# Tuning a minibinder against avidin

Avidin is the biotin-binding protein best known from egg white. The site considered here combines β-strands and loops, with a cluster of aromatic side chains and several lysines and arginines.

Target sequence: TPHSSALLELHQLLSLFMDTNAHPQQCDLTGWWKNDLGSRMQVFKVENDGTFSGEYHTAVSSAMKPIQPSPLVGSQHLDEDGQCTFGFTVNWKKFSDSTAVFVGQCFNGGDGKEVLHTSWLLREKVDAESNDWKATRTGRNTFARMG

Starting minibinder, 66 residues: MVRVINVESRELDGDTIETVTYIDDDGDEVINKIALDSDGRLVGQADFGLTHEEMDRIVEQVRERQ

Predicted starting complex, target first:
């Protein structure tokens, strides 16, 4: 029938339109990133609900102690505007019982390469509540997409 | 006790990136990077596995070399 044919053509056109226009503009954290101190992170596939895991590779060199990557877990907003916010936690594998939390936003750089501007909190475990006031420090990291 | 033996500095957008070589408590030579702002405050670090006290000792020694 004419209705069935027109509907099929519309679905085909919408599918082509979606493929052409949607993907290049979304913020997708999947992939490799390097910060301005030389540390790298790999975000594994970002899932459909915005969650992800990955690995953080510190830019630290020690001849006697190999540095293992630390796992990270987080999520991003699934906005289609390409400049999403996100957050992730890194559980460090070294001796300290500390947790880092990063929050940030993805931006398109002037050359079309994405950058992540982040702020972080680093919480050190303390042995008494009276030491809570000195246990958390903050800083920033900017990551650029590798490759 | 952590002992800094070398610091090399690079400017980046108003921050100073310090590449720090130090001897750790086990006697190992370690190369790390930190970022200090224009007031000399620690605003970035490559290794989040150091305690705050250990990082303070590194930063103090870096500042003494400035």
């Amino acid at each position: 029938t004419p209705h069935s044919s027109a509907l099929l053509e519309l679905h085909q056109l919408l599918s082509l339109f979606m493929d052409t226009n949607a993907h290049p503009q979304q913020c997708d954290l999947t992939g490799w990133w390097k910060n301005d101190l030389g540390s790298r992170m790999q975000v594994f596939k970002v899932e459909n609900d915005g969650t992800f895991s990955g690995e953080y590779h510190t830019a630290v060199s020690s001849a006697m102690k190999p540095i293992q990557p630390s796992p990270l877990v987080g999520s991003q907003h699934l906005d289609e505007d390409g400049q999403c916010t996100f957050g992730f936690t890194v559980n460090w594998k070294k001796f300290s019982d500390s947790t880092a939390v990063f929050v940030g936003q993805c931006f398109n750089g002037g050359d079309g390469k994405e950058v992540l501007h982040t702020s972080w909190l680093l919480r050190e475990k303390v042995d008494a509540e009276s030491n809570d006031w000195k246990a958390t420090r903050t800083g920033r990291n900017t990551f650029a997409r590798m490759g | 006790m952590v002992r800094v033996i070398n610091v090399e500095s690079r400017e980046l957008d108003g921050d100073t990136i310090e590449t720090v070589t130090y001897i750790d408590d086990d006697g190992d030579e370690v190369i790390n990077k930190i970022a200090l702002d224009s007031d000399g405050r620690l605003v970035g670090q490559a290794d989040f596995g150091l305690t705050h006290e250990e990082m303070d000792r590194i930063v103090e020694q870096v500042r003494e070399r400035q």

In the starting model, binder F48 sits against avidin's W92, F102, W120 and L122. The binder's third strand makes a backbone hydrogen bond with target S61, its helix presents H52 to the surface around target A135, and several of its aspartates pair with target K65, R137 and R140.

Structures and outcomes are computed, not measured: each effect reflects how a predicted interface scores. Every design is made from the current lead, the best sequence so far, and compared with it.

## D28Q

D28Q scores below the starting design. Binder D28, on the third strand, rests against target M64 and K65 and forms a salt bridge with the lysine. Glutamine can still hydrogen-bond but has no charge, so losing that bridge is a plausible cause. The variant cannot be placed reliably on avidin, which leaves the explanation unconfirmed. D28 stays.

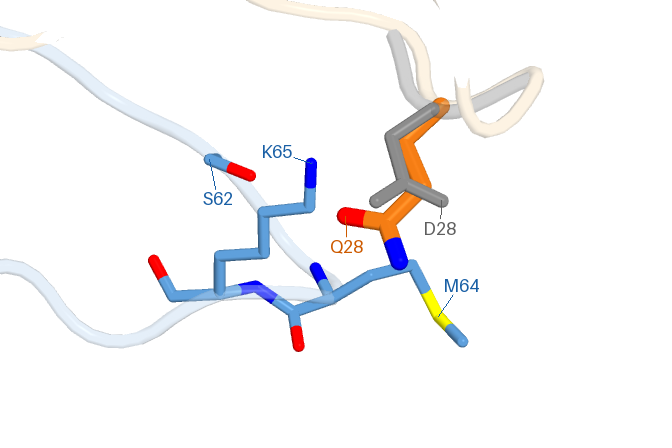
D28Q laid onto the earlier pose, with the old side chain in gray, the new one in orange, and target S62, M64 and K65 in blue. In every panel, a dashed line is a polar contact in that particular model; only those that persist from model to model count as bonds in the text.

## I31T/A46Q/H52R

Together, I31T/A46Q/H52R score below the starting design, which remains the current lead. Before the changes, binder I31 shares a backbone hydrogen bond with target S61, and binder A46 touches target L37 and A59. Binder H52 lies against target L122, E124, A135 and R137, with hydrogen bonds to the last three.

An arginine at position 52 might be repelled by target R137. However, the prediction offers no dependable pose, and this design alone cannot show which change is responsible.

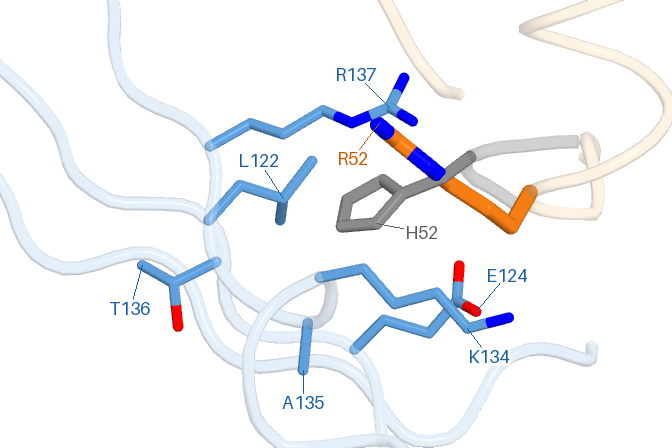
H52R superimposed on the earlier pose, beside target L122, E124 and K134 through R137.

## A46E

A46E scores above the starting design and becomes the current lead. In this binder loop, glutamate keeps alanine's contacts with target L37 and A59 and also reaches V60. Elsewhere, binder D28 gains hydrogen bonds to target S62 and to the backbone of A63 and M64.

The glutamate forms no salt bridge, so the benefit may come from its longer reach and a closer fit along this avidin loop. Even a charged side chain has methylene groups that can contribute packing.

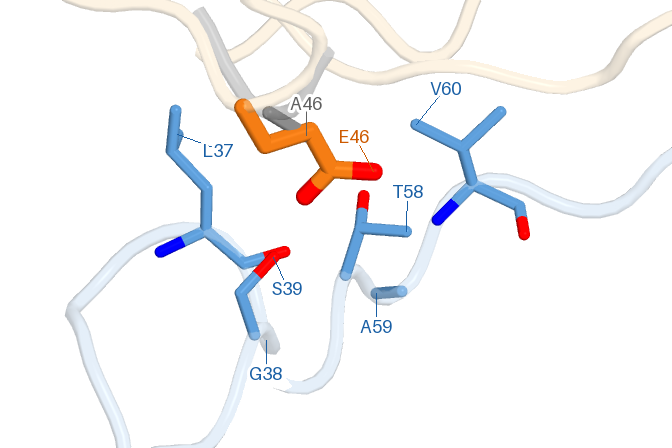
A46E with target L37, G38, S39, T58, A59 and V60.

## G44S/E46S/H52F

The combination G44S/E46S/H52F scores above the current lead, and all three changes carry forward. On the binder's fourth strand, G44 only grazes avidin, whereas serine hydrogen-bonds to target N141 and the backbone of R140. Binder S46 gives up glutamate's contact with target V60, keeps L37 and A59, and adds a hydrogen bond to the A59 backbone.

In the helix, F52 retains histidine's packing partners and its backbone bond to target E124. It loses the hydrogen bonds to target A135 and R137 but adds contact with T136. Binder D47 also gains a salt bridge to target K94, and the backbone of binder F48 bonds to target S98. Both the small hydroxyl groups and the larger nonpolar ring could help, but their contributions cannot be separated here.

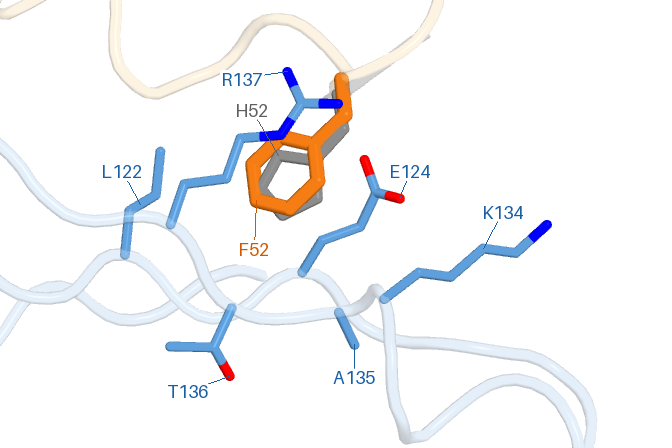
H52F among target L122, E124, K134, A135, T136 and R137.

## S46G/L50F/F52V

With S46G/L50F/F52V, the design scores far below the current lead. No reliable pose emerges, so the clues come from the lead. Glycine removes the binder hydroxyl that bonds to target A59 and makes the loop more flexible. Valine offers much less surface than F52 to the patch around target L122, and it suits helices less well. Binder L50 has no consistent target contact for phenylalanine to build on. Any of the three could contribute, and none is kept.

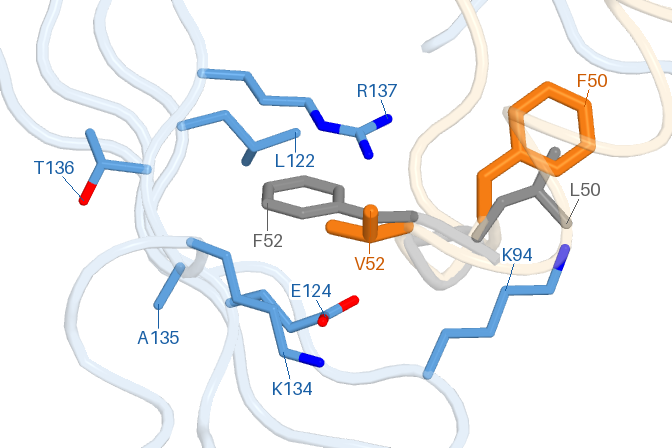
F52V and L50F laid onto the earlier pose, with target K94, L122, E124 and K134 through R137.

## D37M

D37M scores far below the current lead. Binder D37 sits in a loop and only brushes target R140, and the methionine variant has no trustworthy placement. So slight a contact does not explain the drop. Aspartate may support the loop's shape or supply useful negative charge near the arginine.

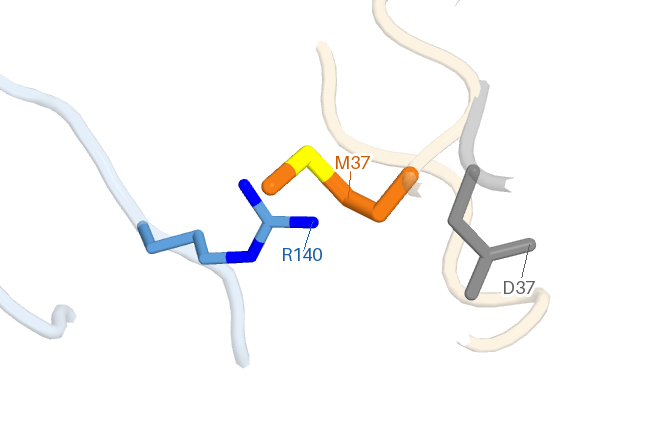
D37M overlaid on the earlier pose near target R140.

## S44H/S46F/F48M

The design carrying S44H/S46F/F48M scores far below the current lead. Bulky rings replace the two binder serines that hydrogen-bond to target R140, N141 and A59. Meanwhile, flexible methionine replaces the F48 ring that meets target W92, F102, W120 and L122. Crowding and lost aromatic packing are both reasonable suspects, but the pose is uncertain and no single change can be blamed.

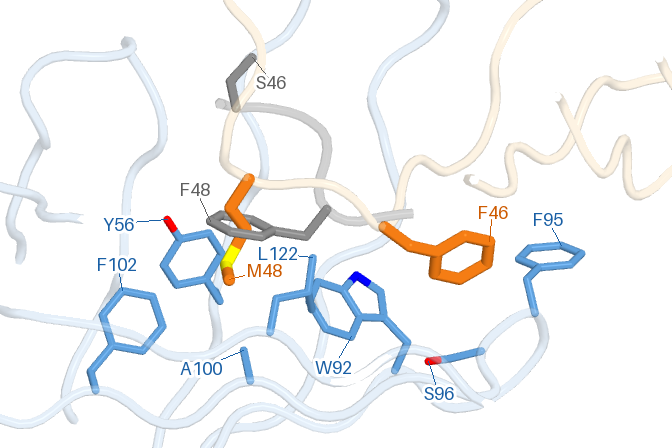
F48M and S46F with target Y56, W92, F95, S96, A100, F102 and L122.

## I31T

On its own, I31T scores about level with the current lead, so isoleucine stays. Either residue on the binder's third strand makes the same backbone hydrogen bond with target S61. That bond uses no side-chain atoms, and both residues are β-branched and comfortable in strands, which probably explains the tolerance. It also suggests that the earlier I31T/A46Q/H52R result owes more to the other two changes.

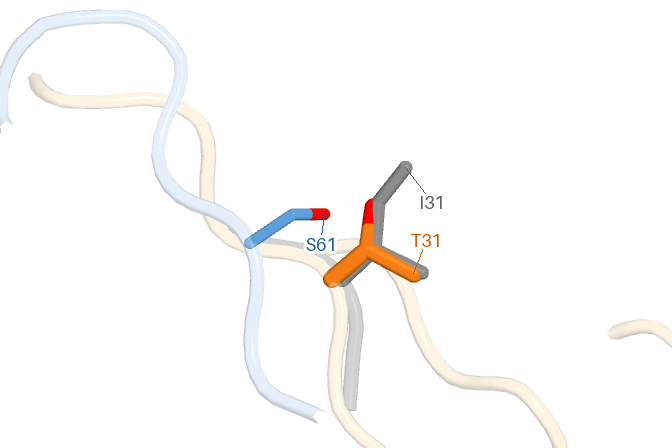
I31T next to target S61.

## D47N

D47N scores above the current lead and takes its place. Asparagine keeps this binder loop's contact with target V60 but loses the salt bridge to K94, and no new contact accounts for the gain. One possibility is that a neutral amide is easier to shield from water than a carboxylate, right beside the hydrophobic contacts of binder F48. A modelled salt bridge is not always worth preserving.

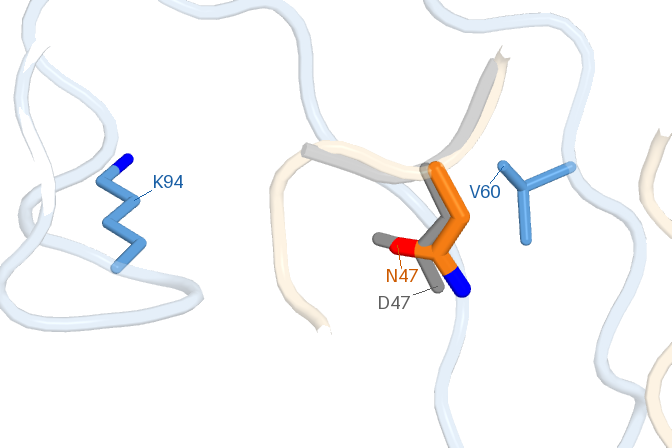
D47N with target V60 and K94.

## D24Y

The D24Y design scores far below the current lead. Binder D24, on the second strand, forms a salt bridge with target K65, while tyrosine finds no stable partner. The pose also shifts. Binder L42 now touches target W120, and the binder's Q45 backbone bonds to target N35 and N141. In exchange, binder L12, D15 and I17 lose their respective contacts with target D36, R140 and L37. The charge pair at K65 may therefore help set the orientation of the whole binder.

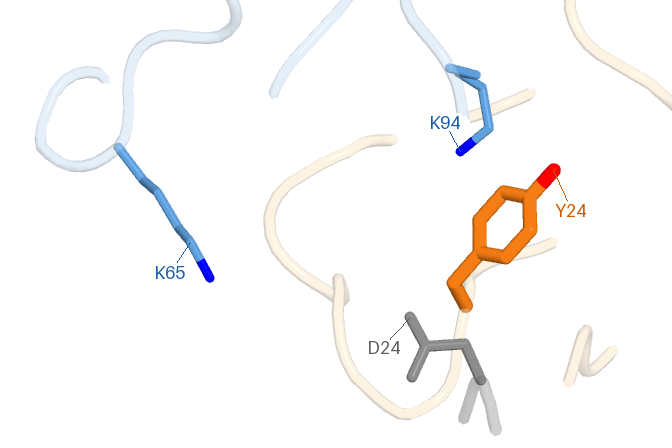
D24Y with target K65 and K94.

## D37F

D37F puts the score far below that of the current lead. Aspartate's marginal contact with target R140 gives way to a ring with no consistent target contact. Other interactions disappear too: binder L12 with target D36, binder Q45 with target W120, and the bond from the binder's F48 backbone to target S98.

Both hydrophobic replacements at position 37 fare poorly. This points to an indirect role for the aspartate, perhaps through loop geometry or charge.

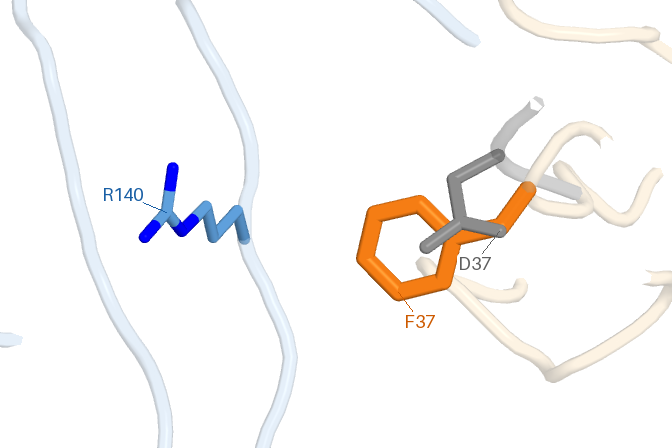
D37F near target R140.

## N47M

N47M scores below the current lead. Where asparagine touches target V60, methionine reaches the aromatic group of W92, F102 and W120, and binder N32 picks up the V60 contact. At the same time, binder S46 loses its packing and hydrogen bond with target A59, and binder F48 loses its backbone bond to target S98.

Methionine suits aromatic surroundings, but reaching them seems to disturb the neighboring loop residues at a cost greater than the gain. N47 is retained.

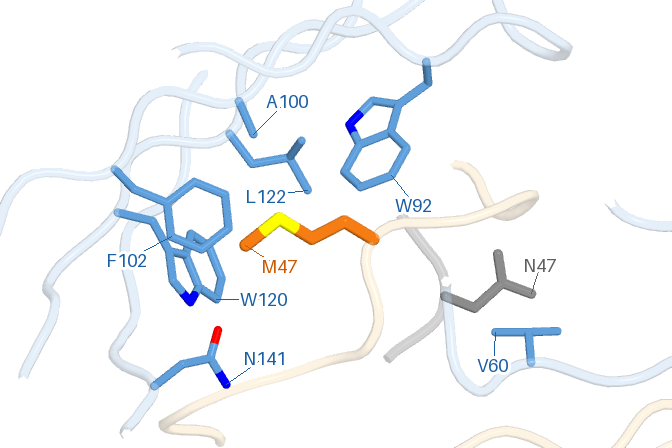
N47M with target V60, W92, A100, F102, W120, L122 and N141.

## I34R

With I34R, the binder scores far below the current lead. I34, on its third strand, has only a glancing contact with target L37, and the variant yields no convincing pose. The interface contacts offer little explanation. Isoleucine may instead support the binder's own fold in a way that a long, charged arginine cannot.

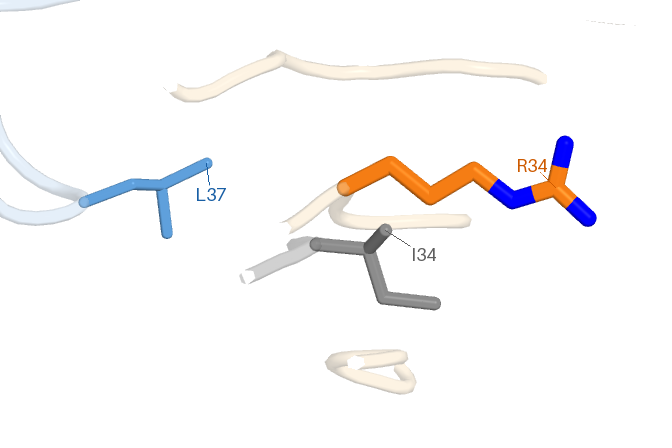
I34R beside target L37.

## K33R/S46A/F52K

K33R/S46A/F52K scores far below the current lead. On the third strand, R33 preserves lysine's contact with target L37 and adds a hydrogen bond to its backbone. Binder A46 also still touches L37 but loses serine's packing and hydrogen bond with target A59.

Binder K52 keeps the backbone bond to target E124, yet it packs only against K134 and R137, giving up most of phenylalanine's patch. The backbone of binder L50 gains a bond to target R137, while binder D56 loses its salt bridge there and binder F48 its bond to target S98. Placing lysine beside two positive residues is probably unfavorable, though its effect is not isolated.

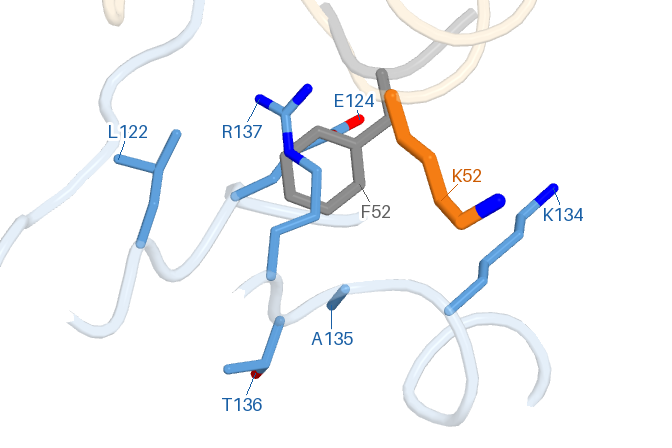
F52K with target L122, E124 and K134 through R137.

## F52L

The single change F52L scores far below the current lead. Leucine keeps the backbone bond to target E124 and the contacts with E124, A135, T136 and R137, but it no longer reaches L122. Binder L12 also loses contact with target D36. Hydrophobic character alone appears insufficient at this helix position, where the broad, flat ring may be needed to span the patch.

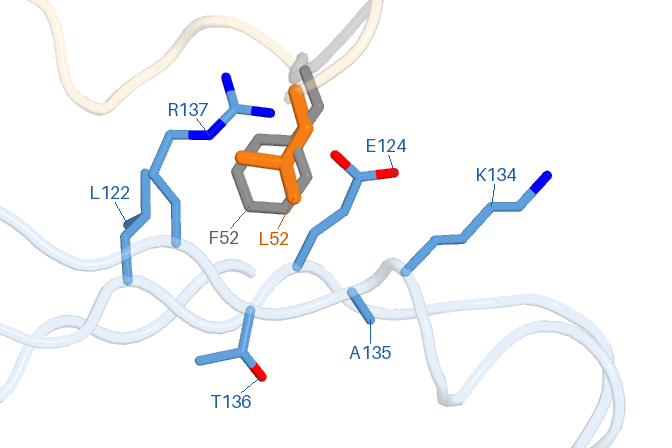
F52L among target L122, E124, K134, A135, T136 and R137.

## D24L/A35E/D56L

Combining D24L/A35E/D56L gives a design that scores far below the current lead. The leucines remove the charges that pair binder D24 with target K65 and binder D56 with target R137. On the third strand, glutamate adds bulk and charge where A35 just skims target L37. Lost salt bridges are a plausible cause, but with three changes and no dependable pose, that remains an inference.

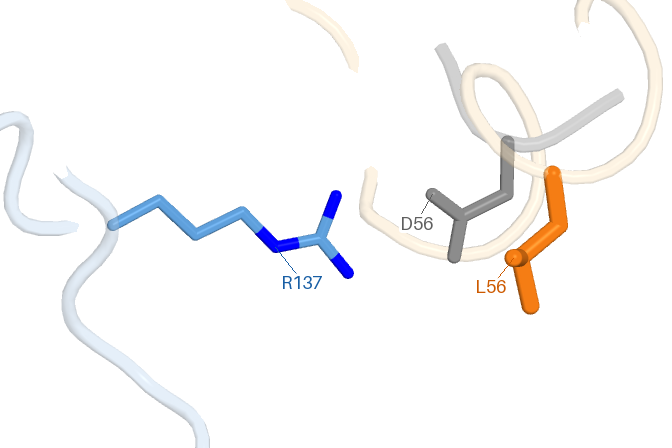
D56L laid onto the earlier pose beside target R137.

## The final design: G44S/A46S/D47N/H52F

The best design overall is the lead established by D47N. It differs from the start by G44S/A46S/D47N/H52F, scores far above it, and has a confidently predicted interface.

Final sequence: MVRVINVESRELDGDTIETVTYIDDDGDEVINKIALDSDGRLVSQSNFGLTFEEMDRIVEQVRERQ

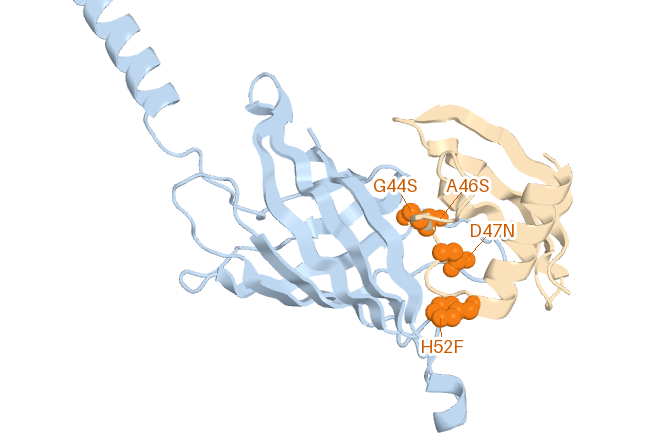
The final complex, with avidin in pale blue, the binder in pale orange, and the side chains changed by G44S/A46S/D47N/H52F as orange spheres.

## What avidin wants from a binder

The predictions favor an interface built around two aromatic binder residues. F48 meets target W92, F102, W120 and L122, although it is never changed alone. F52 spans target L122, E124 and A135 through R137, where even leucine is a poor substitute.

Near F48, the favored binder side chains are small and polar. Serines at 44 and 46 hydrogen-bond to avidin's backbone, and neutral asparagine at 47 scores above both aspartate and methionine. Binder position 31 works through its backbone and accepts isoleucine or threonine.

The best model also matches avidin's positive charges with aspartates: binder D24, D26 and D28 at target K65, binder D15 at target R140, and binder D56 at target R137. The predictions argue against removing the charge at binder 24 or 28, placing a large hydrophobic residue at 37, or putting arginine at 34, even though those last two positions hardly contact the target.